# Fitting a minibinder to a DUF1905 protein

This site on a DUF1905 domain-containing protein from Actinomycetes mixes aromatic rings with charged side chains. A binder has to cover the rings without stranding the charges away from water or a partner.

Target: MSERPTYEFDAPLWRWDARKADSWVFASLPTDVADDVLEVAGGVTRGFGSVRVEVTLGGSVWRTSVFPDDEARTFVLPLKKAVRRAESVDVGDTVRLRLELVDVDLGG

Starting binder: DDEVSKAMNKLVSLMPEFVEAFNKDRSLVDVEDVEEAIEQLKSIGSKVKGKNMKKVYKIILKVLTKLKEKLLQ

Here is the predicted structure of the unmutated complex.
């Protein structure tokens, strides 16, 4: 039975341009989570540093990628407007996220 | 300013789409489309202001540049 690394954490939502309501919203992984993701997924980052994940936020579950933020030593997760609407979250909220790494198998 | 915001929003949405398509089947991604996205990003680089916008600019540039390199292998 295969086991994928799974992480659950709280993350504040931020917008790349706080002055623009239509700019994309992101969540940053806590640095301890990001360190572990990099350790276990380092060989499967697809050569451009991103890591494929399955994300759970409330009732929404979807697959996407998290992208490296080298200066902050973390990854960022873009949150689509449709997900934010479905879960009634926005900038200023802290959300509970579950991330499962989809290209990594700890148990074989 | 509005044009920079629109360009950045477009590029933020394109980056995951290119990556997802490449992960499915690299032939789904046209290197010329990735090159065009990189040029568009660079064309607004001098107008990118603020910590969060610069952060996103750097992320997109790195991901797209690496994707182009993989497509050219």
């Amino acid at each position: 039975m295969s086991e994928r690394p799974t992480y659950e954490f709280d993350a504040p939502l931020w917008r790349w341009d706080a002055r623009k309501a239509d700019s994309w919203v992101f969540a940053s992984l806590p640095t301890d989570v990001a360190d572990d993701v990099l350790e276990v997924a380092g060989g499967v980052t697809r050569g451009f540093g991103s890591v494929r994940v399955e994300v759970t936020l409330g009732g929404s579950v979807w697959r996407t990628s998290v992208f490296p933020d080298d200066e902050a030593r973390t990854f960022v997760l873009p949150l689509k407007k449709a997900v934010r609407r479905a879960e009634s979250v926005d900038v200023g909220d802290t959300v509970r996220l579950r991330l499962e790494l989809v290209d990594v198998d700890l148990g074989g | 300013d509005d044009e920079v915001s629109k360009a950045m929003n477009k590029l933020v949405s394109l980056m995951p789409e290119f990556v997802e398509a490449f992960n499915k089947d690299r032939s789904l991604v046209d290197v010329e489309d990735v090159e065009e996205a990189i040029e568009q990003l660079k064309s607004i680089g001098s107008k990118v202001k603020g910590k969060n916008m610069k952060k996103v600019y750097k992320i997109i540039l790195k991901v797209l540049t690496k994707l182009k390199e993989k497509l050219l292998q």

All structures and outcomes here are computed, not measured. The 73-residue binder meets the target with helices 1 and 3. Each binder mutant is compared with the working design, the best so far, and its mutations are dropped unless noted.

## A21 to K, K66 to G

Mutant: A to K at position 21 and K to G at position 66; predicted classification: affinity-enhancing. Position 21 has no steady target contact either way, while glycine in helix 3 only grazes target F48, where lysine packed. Binder V19 gains contact with target F67, but neither mutation can be credited alone. Both enter the working design.

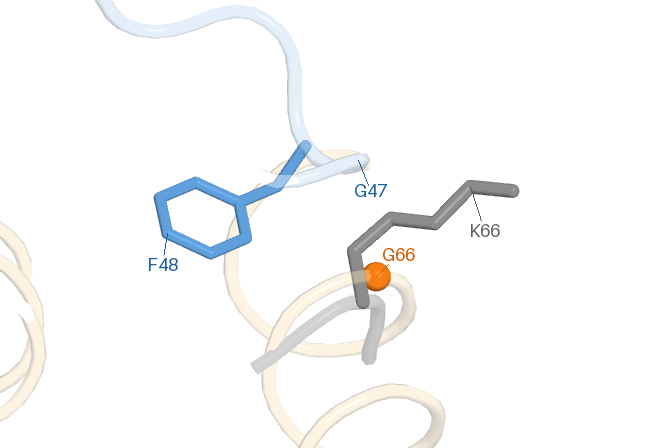
K66 to G beside target G47 and F48, with the old side chain gray, the new one orange and target residues blue. Each close-up shows one of several predicted models, with close polar atoms joined by dashes; the text follows the consensus of the predictions, so the two can differ.

## V12 to R, K55 to H

Variant V to R at position 12 and K to H at position 55, modelled against the target: a large loss in affinity. Arginine puts charge against target W24 and F26, while histidine leaves target W14 and D69 for E71. Either could be costly.

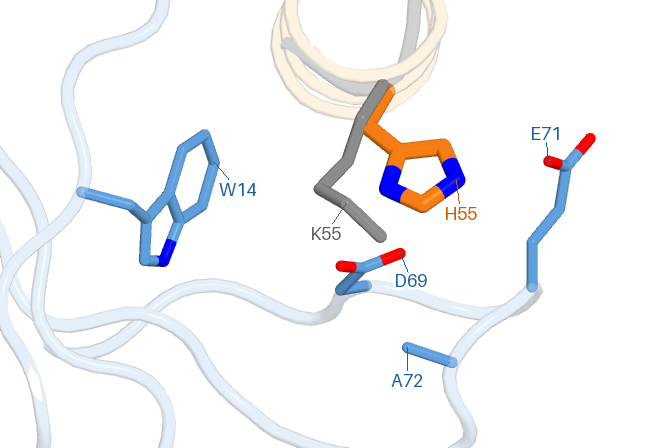
K55 to H near target W14, D69 and E71.

## V56 to R, K70 to S

Quick pass on V to R at position 56 and K to S at position 70: seems to hurt predicted binding badly. Arginine keeps target W16 but loses W14 and F26, and serine hardly reaches target F48. Helix 3 probably needs that aromatic coverage.

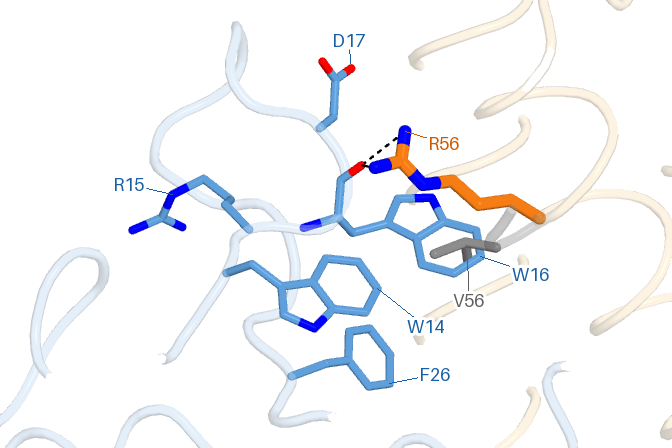
V56 to R among target W14, W16 and F26.

## F22 to Y, I59 to N

Looking at F to Y at position 22 and I to N at position 59 today. Predicted call: greatly reduces binding. Tyrosine still meets target F48. Asparagine trades packing against target D69 and V76 for a hydrogen bond to the P68 backbone, perhaps poor compensation.

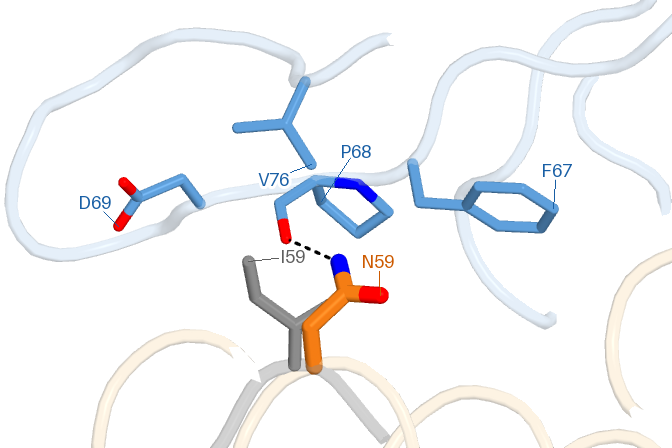
I59 to N near target P68, D69 and V76.

## F22 to P, N23 to E

Mutant: F to P at position 22 and N to E at position 23; predicted classification: strongly affinity-reducing. Their respective contacts with target F48 and R52 vanish. Proline, lacking an amide hydrogen, may also distort helix 1.

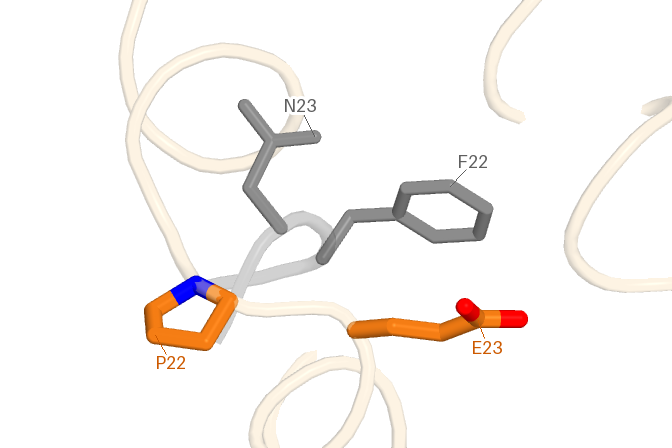
F22 to P and N23 to E, with the old binder laid onto the new pose and no target residue close enough to draw.

## L67 to Y

Variant L to Y at position 67, modelled against the target: a large loss in affinity. Tyrosine retains leucine's contact with target F48, but binder V19 loses that ring. The larger, more polar side chain may disturb their shared fit.

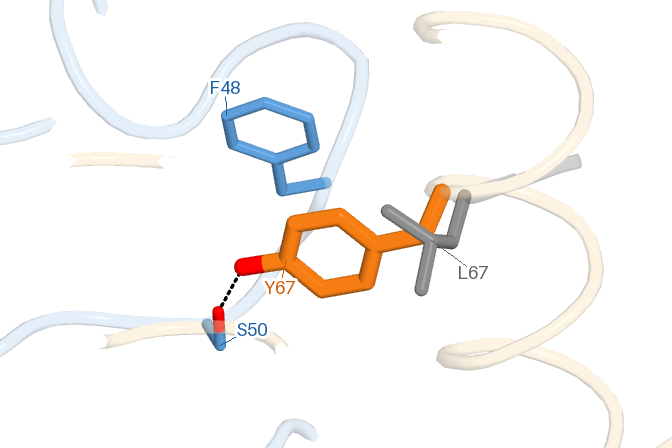
L67 to Y beside target F48 and S50.

## S5 to D

Quick pass on S to D at position 5: seems to help predicted binding. Early in helix 1, a hydrogen bond to target D17 gives way to a salt bridge with target K20, which plausibly outweighs repulsion from D17. The working design takes this mutation.

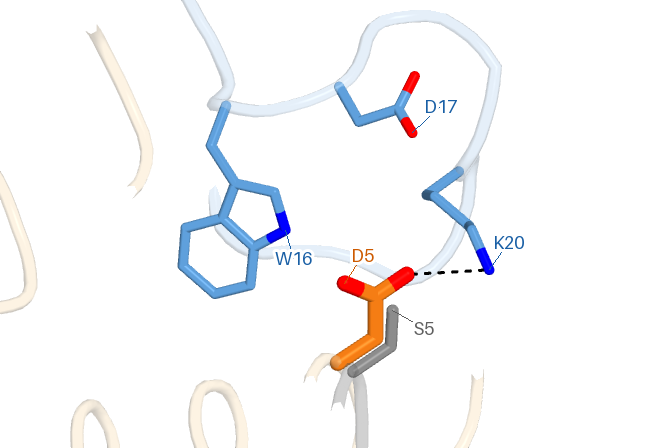
S5 to D near target W16, D17 and K20.

## K55 to R, L67 to Y

Looking at K to R at position 55 and L to Y at position 67. Predicted call: sharply reduces binding. Arginine preserves lysine's contacts and adds target S28. Tyrosine leaves target F48 to hydrogen-bond with target S50, and binder V19, F22 and K70 lose F48 too. Its earlier solo result makes tyrosine the likelier cause.

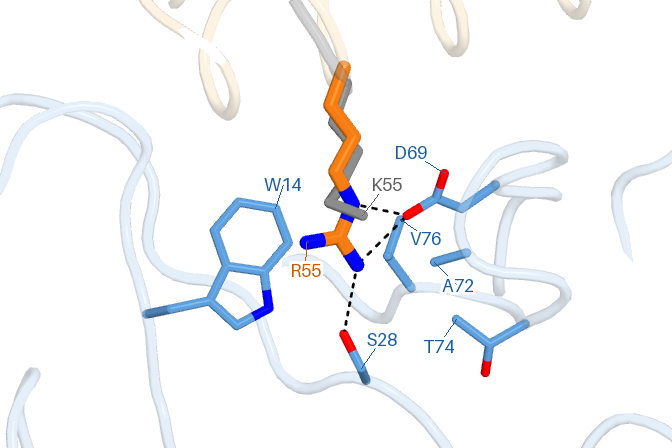
K55 to R near target W14, S28 and D69.

## S13 to F, K55 to H

Mutant: S to F at position 13 and K to H at position 55; predicted classification: strongly affinity-reducing. Phenylalanine replaces a hydrogen bond to target W24 with packing. Histidine, shorter than lysine and mostly neutral, again forfeits the salt bridge to target D69, a plausible contributor.

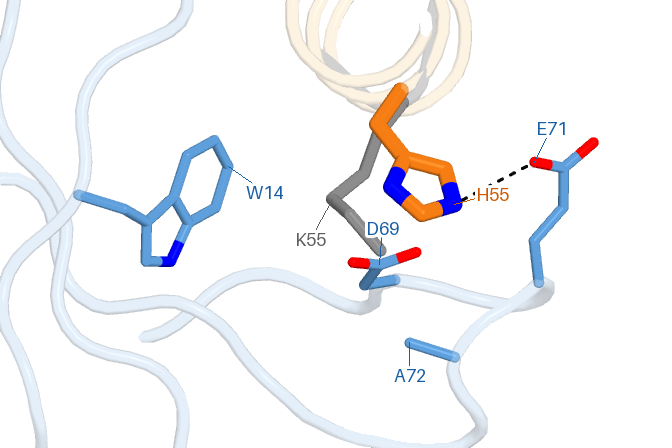
K55 to H beside target W14, D69, E71 and A72.

## D5 to T, V56 to T

Variant D to T at position 5 and V to T at position 56, modelled against the target: a loss in affinity. Position 5 loses its salt bridge with target K20, and position 56 its contact with target W14. New hydrogen bonds elsewhere apparently fail to compensate.

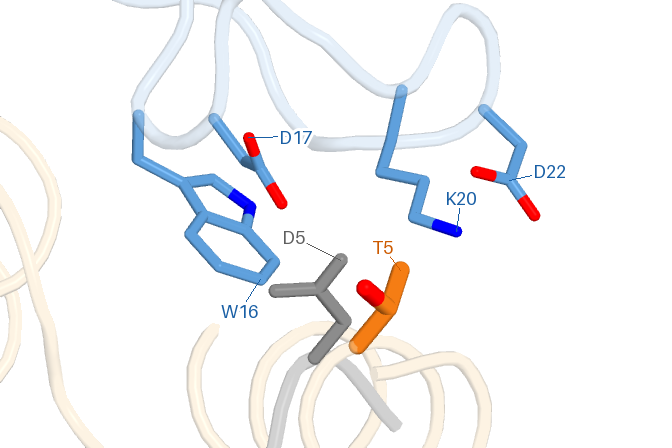
D5 to T near target W16, D17 and K20.

## V12 to I

Quick pass on V to I at position 12: seems to hurt predicted binding. Both side chains touch target W16, W24 and F26, so those contacts don't explain it. The extra carbon may nudge binder N9, which loses a hydrogen bond to the target W24 backbone.

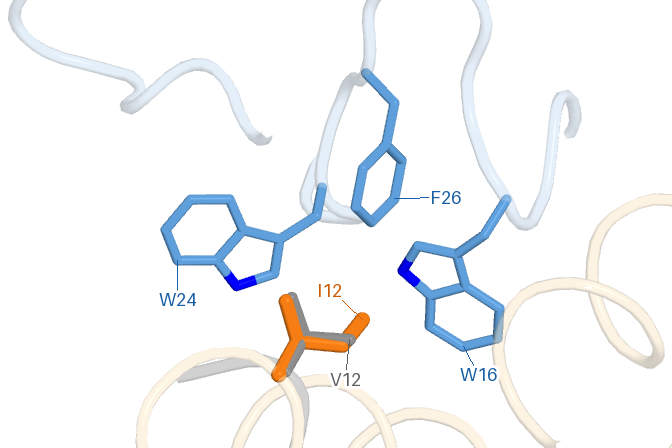
V12 to I among target W16, W24 and F26.

## I59 to M, K62 to Y

Looking at I to M at position 59 and K to Y at position 62. Predicted call: greatly reduces binding. Methionine keeps target V76 but exchanges D69 for F67. Tyrosine reaches target F48 yet cannot replace lysine's salt bridge to target D70, possibly the greater cost.

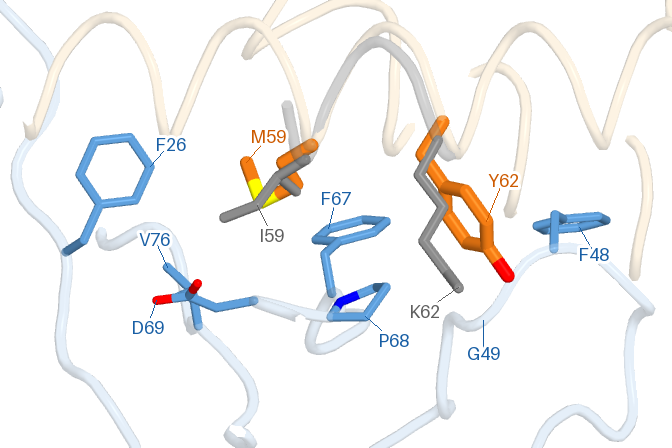
I59 to M and K62 to Y near target F48, F67, P68 and V76.

## N52 to M, M53 to L

Mutant: N to M at position 52 and M to L at position 53; predicted classification: roughly affinity-neutral. Both positions still rest against target W16, and position 52 against W14, suggesting some tolerance at this end of helix 3.

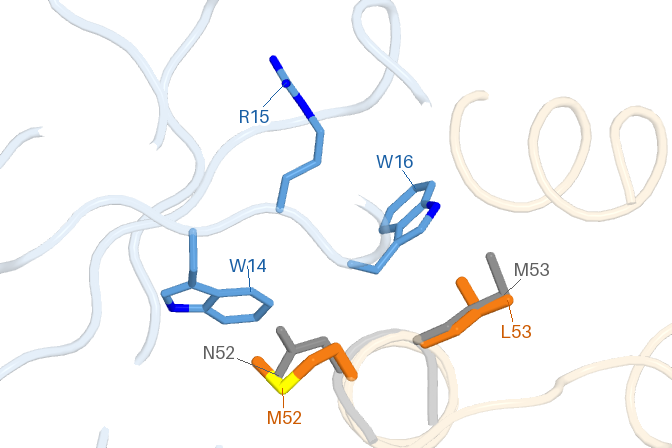
N52 to M and M53 to L beside target W14, R15 and W16.

## N23 to F

Variant N to F at position 23, modelled against the target: a loss in affinity. The ring keeps target R52 and adds F48, while binder K70 shifts from target G47 to R46. These contacts offer no clear explanation.

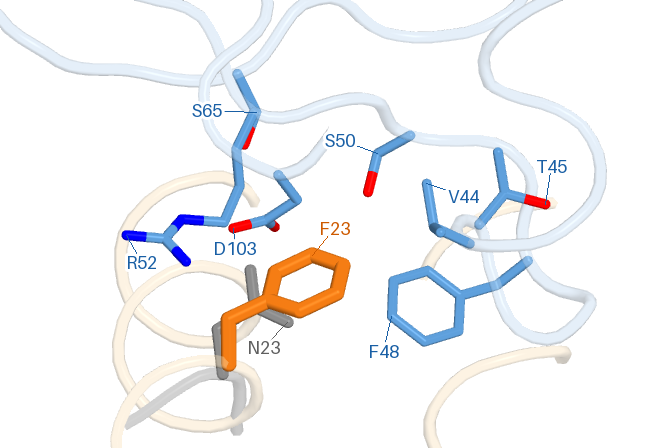
N23 to F near target F48, S50 and R52.

## D2 to Q, S13 to M

Quick pass on D to Q at position 2 and S to M at position 13: seems to hurt predicted binding. Glutamine drops a salt bridge to target K20, and methionine only brushes target W24, where serine hydrogen-bonded. Either polar link could matter.

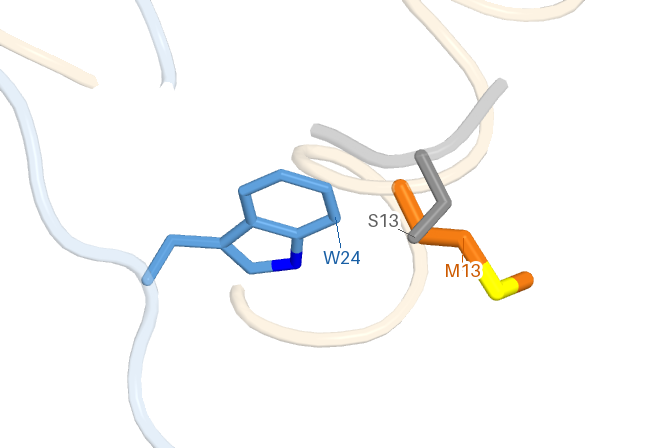
S13 to M beside target W24.

## K55 to L, K58 to E

Looking at K to L at position 55 and K to E at position 58. Predicted call: sharply reduces binding. Leucine still lies against target W14, but the salt bridges to target D69 and E71 disappear. This acidic patch probably prefers positive partners.

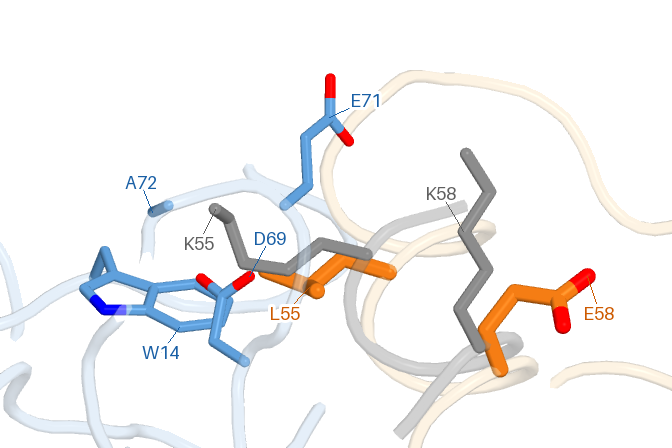
K55 to L and K58 to E near target W14, D69 and E71.

## M8 to V, G66 to Q

Mutant: M to V at position 8 and G to Q at position 66; predicted classification: strongly affinity-reducing. Valine retains target W16, and glutamine meets target F48 more fully. However, binder V12 loses target W16 and binder N23 loses target R52, suggesting that helix 1 shifts.

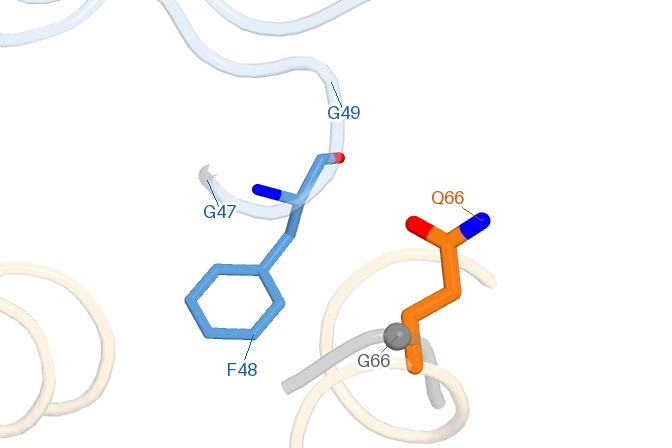
G66 to Q beside target G47, F48 and G49.

## P16 to V, N23 to F

Variant P to V at position 16 and N to F at position 23, modelled against the target: a gain in affinity. Valine keeps target F67 and adds P78, while phenylalanine spans target R46, F48 and R52. Since phenylalanine alone was unfavorable, valine makes the difference in this pairing, perhaps by regularizing helix 1. Both are kept, although binder D5 loses its salt bridge to target K20.

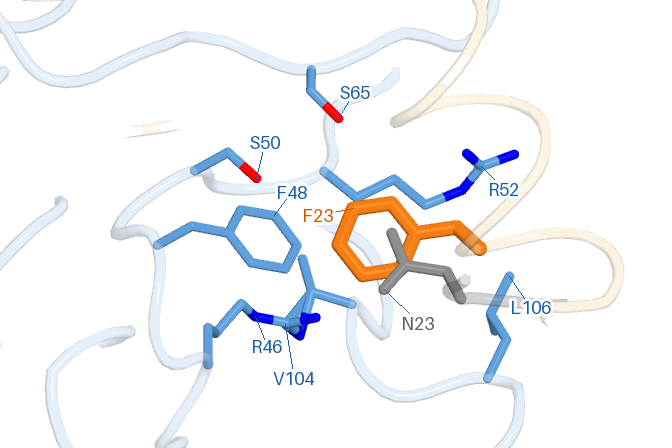
N23 to F among target R46, F48 and R52.

## The resulting design

The best design overall: DDEVDKAMNKLVSLMVEFVEKFFKDRSLVDVEDVEEAIEQLKSIGSKVKGKNMKKVYKIILKVLTGLKEKLLQ

It carries D5, V16, K21, F23 and G66, and is predicted to bind far better than the start.

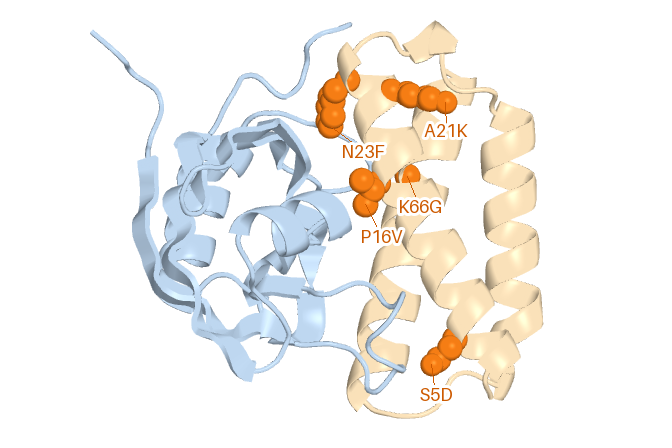
The final complex, with the target pale blue, the binder pale orange and side chains that differ from the start as orange spheres.

## What this target wants

The predictions favor closely fitted nonpolar side chains over the target's rings. Binder M8, V12 and V56 cover the patch formed by target W14, W16, W24 and F26. Binder V16, V19, F22 and L67 cover target F67 and F48, and binder I59 meets target V76. Binder F23 is favored only alongside V16.

Around this core, they favor small hydrogen-bonding residues at binder N9 and S13, acids at positions 2 and 5, and positive charges at 55, 58 and 62 facing target D69, E71 and D70.

The clearest things to avoid are tyrosine at binder position 67 and isoleucine at 12. Paired mutations also argue, less directly, against polar residues at 56 or 59, proline at 22, and removing the salt bridges of helix 3.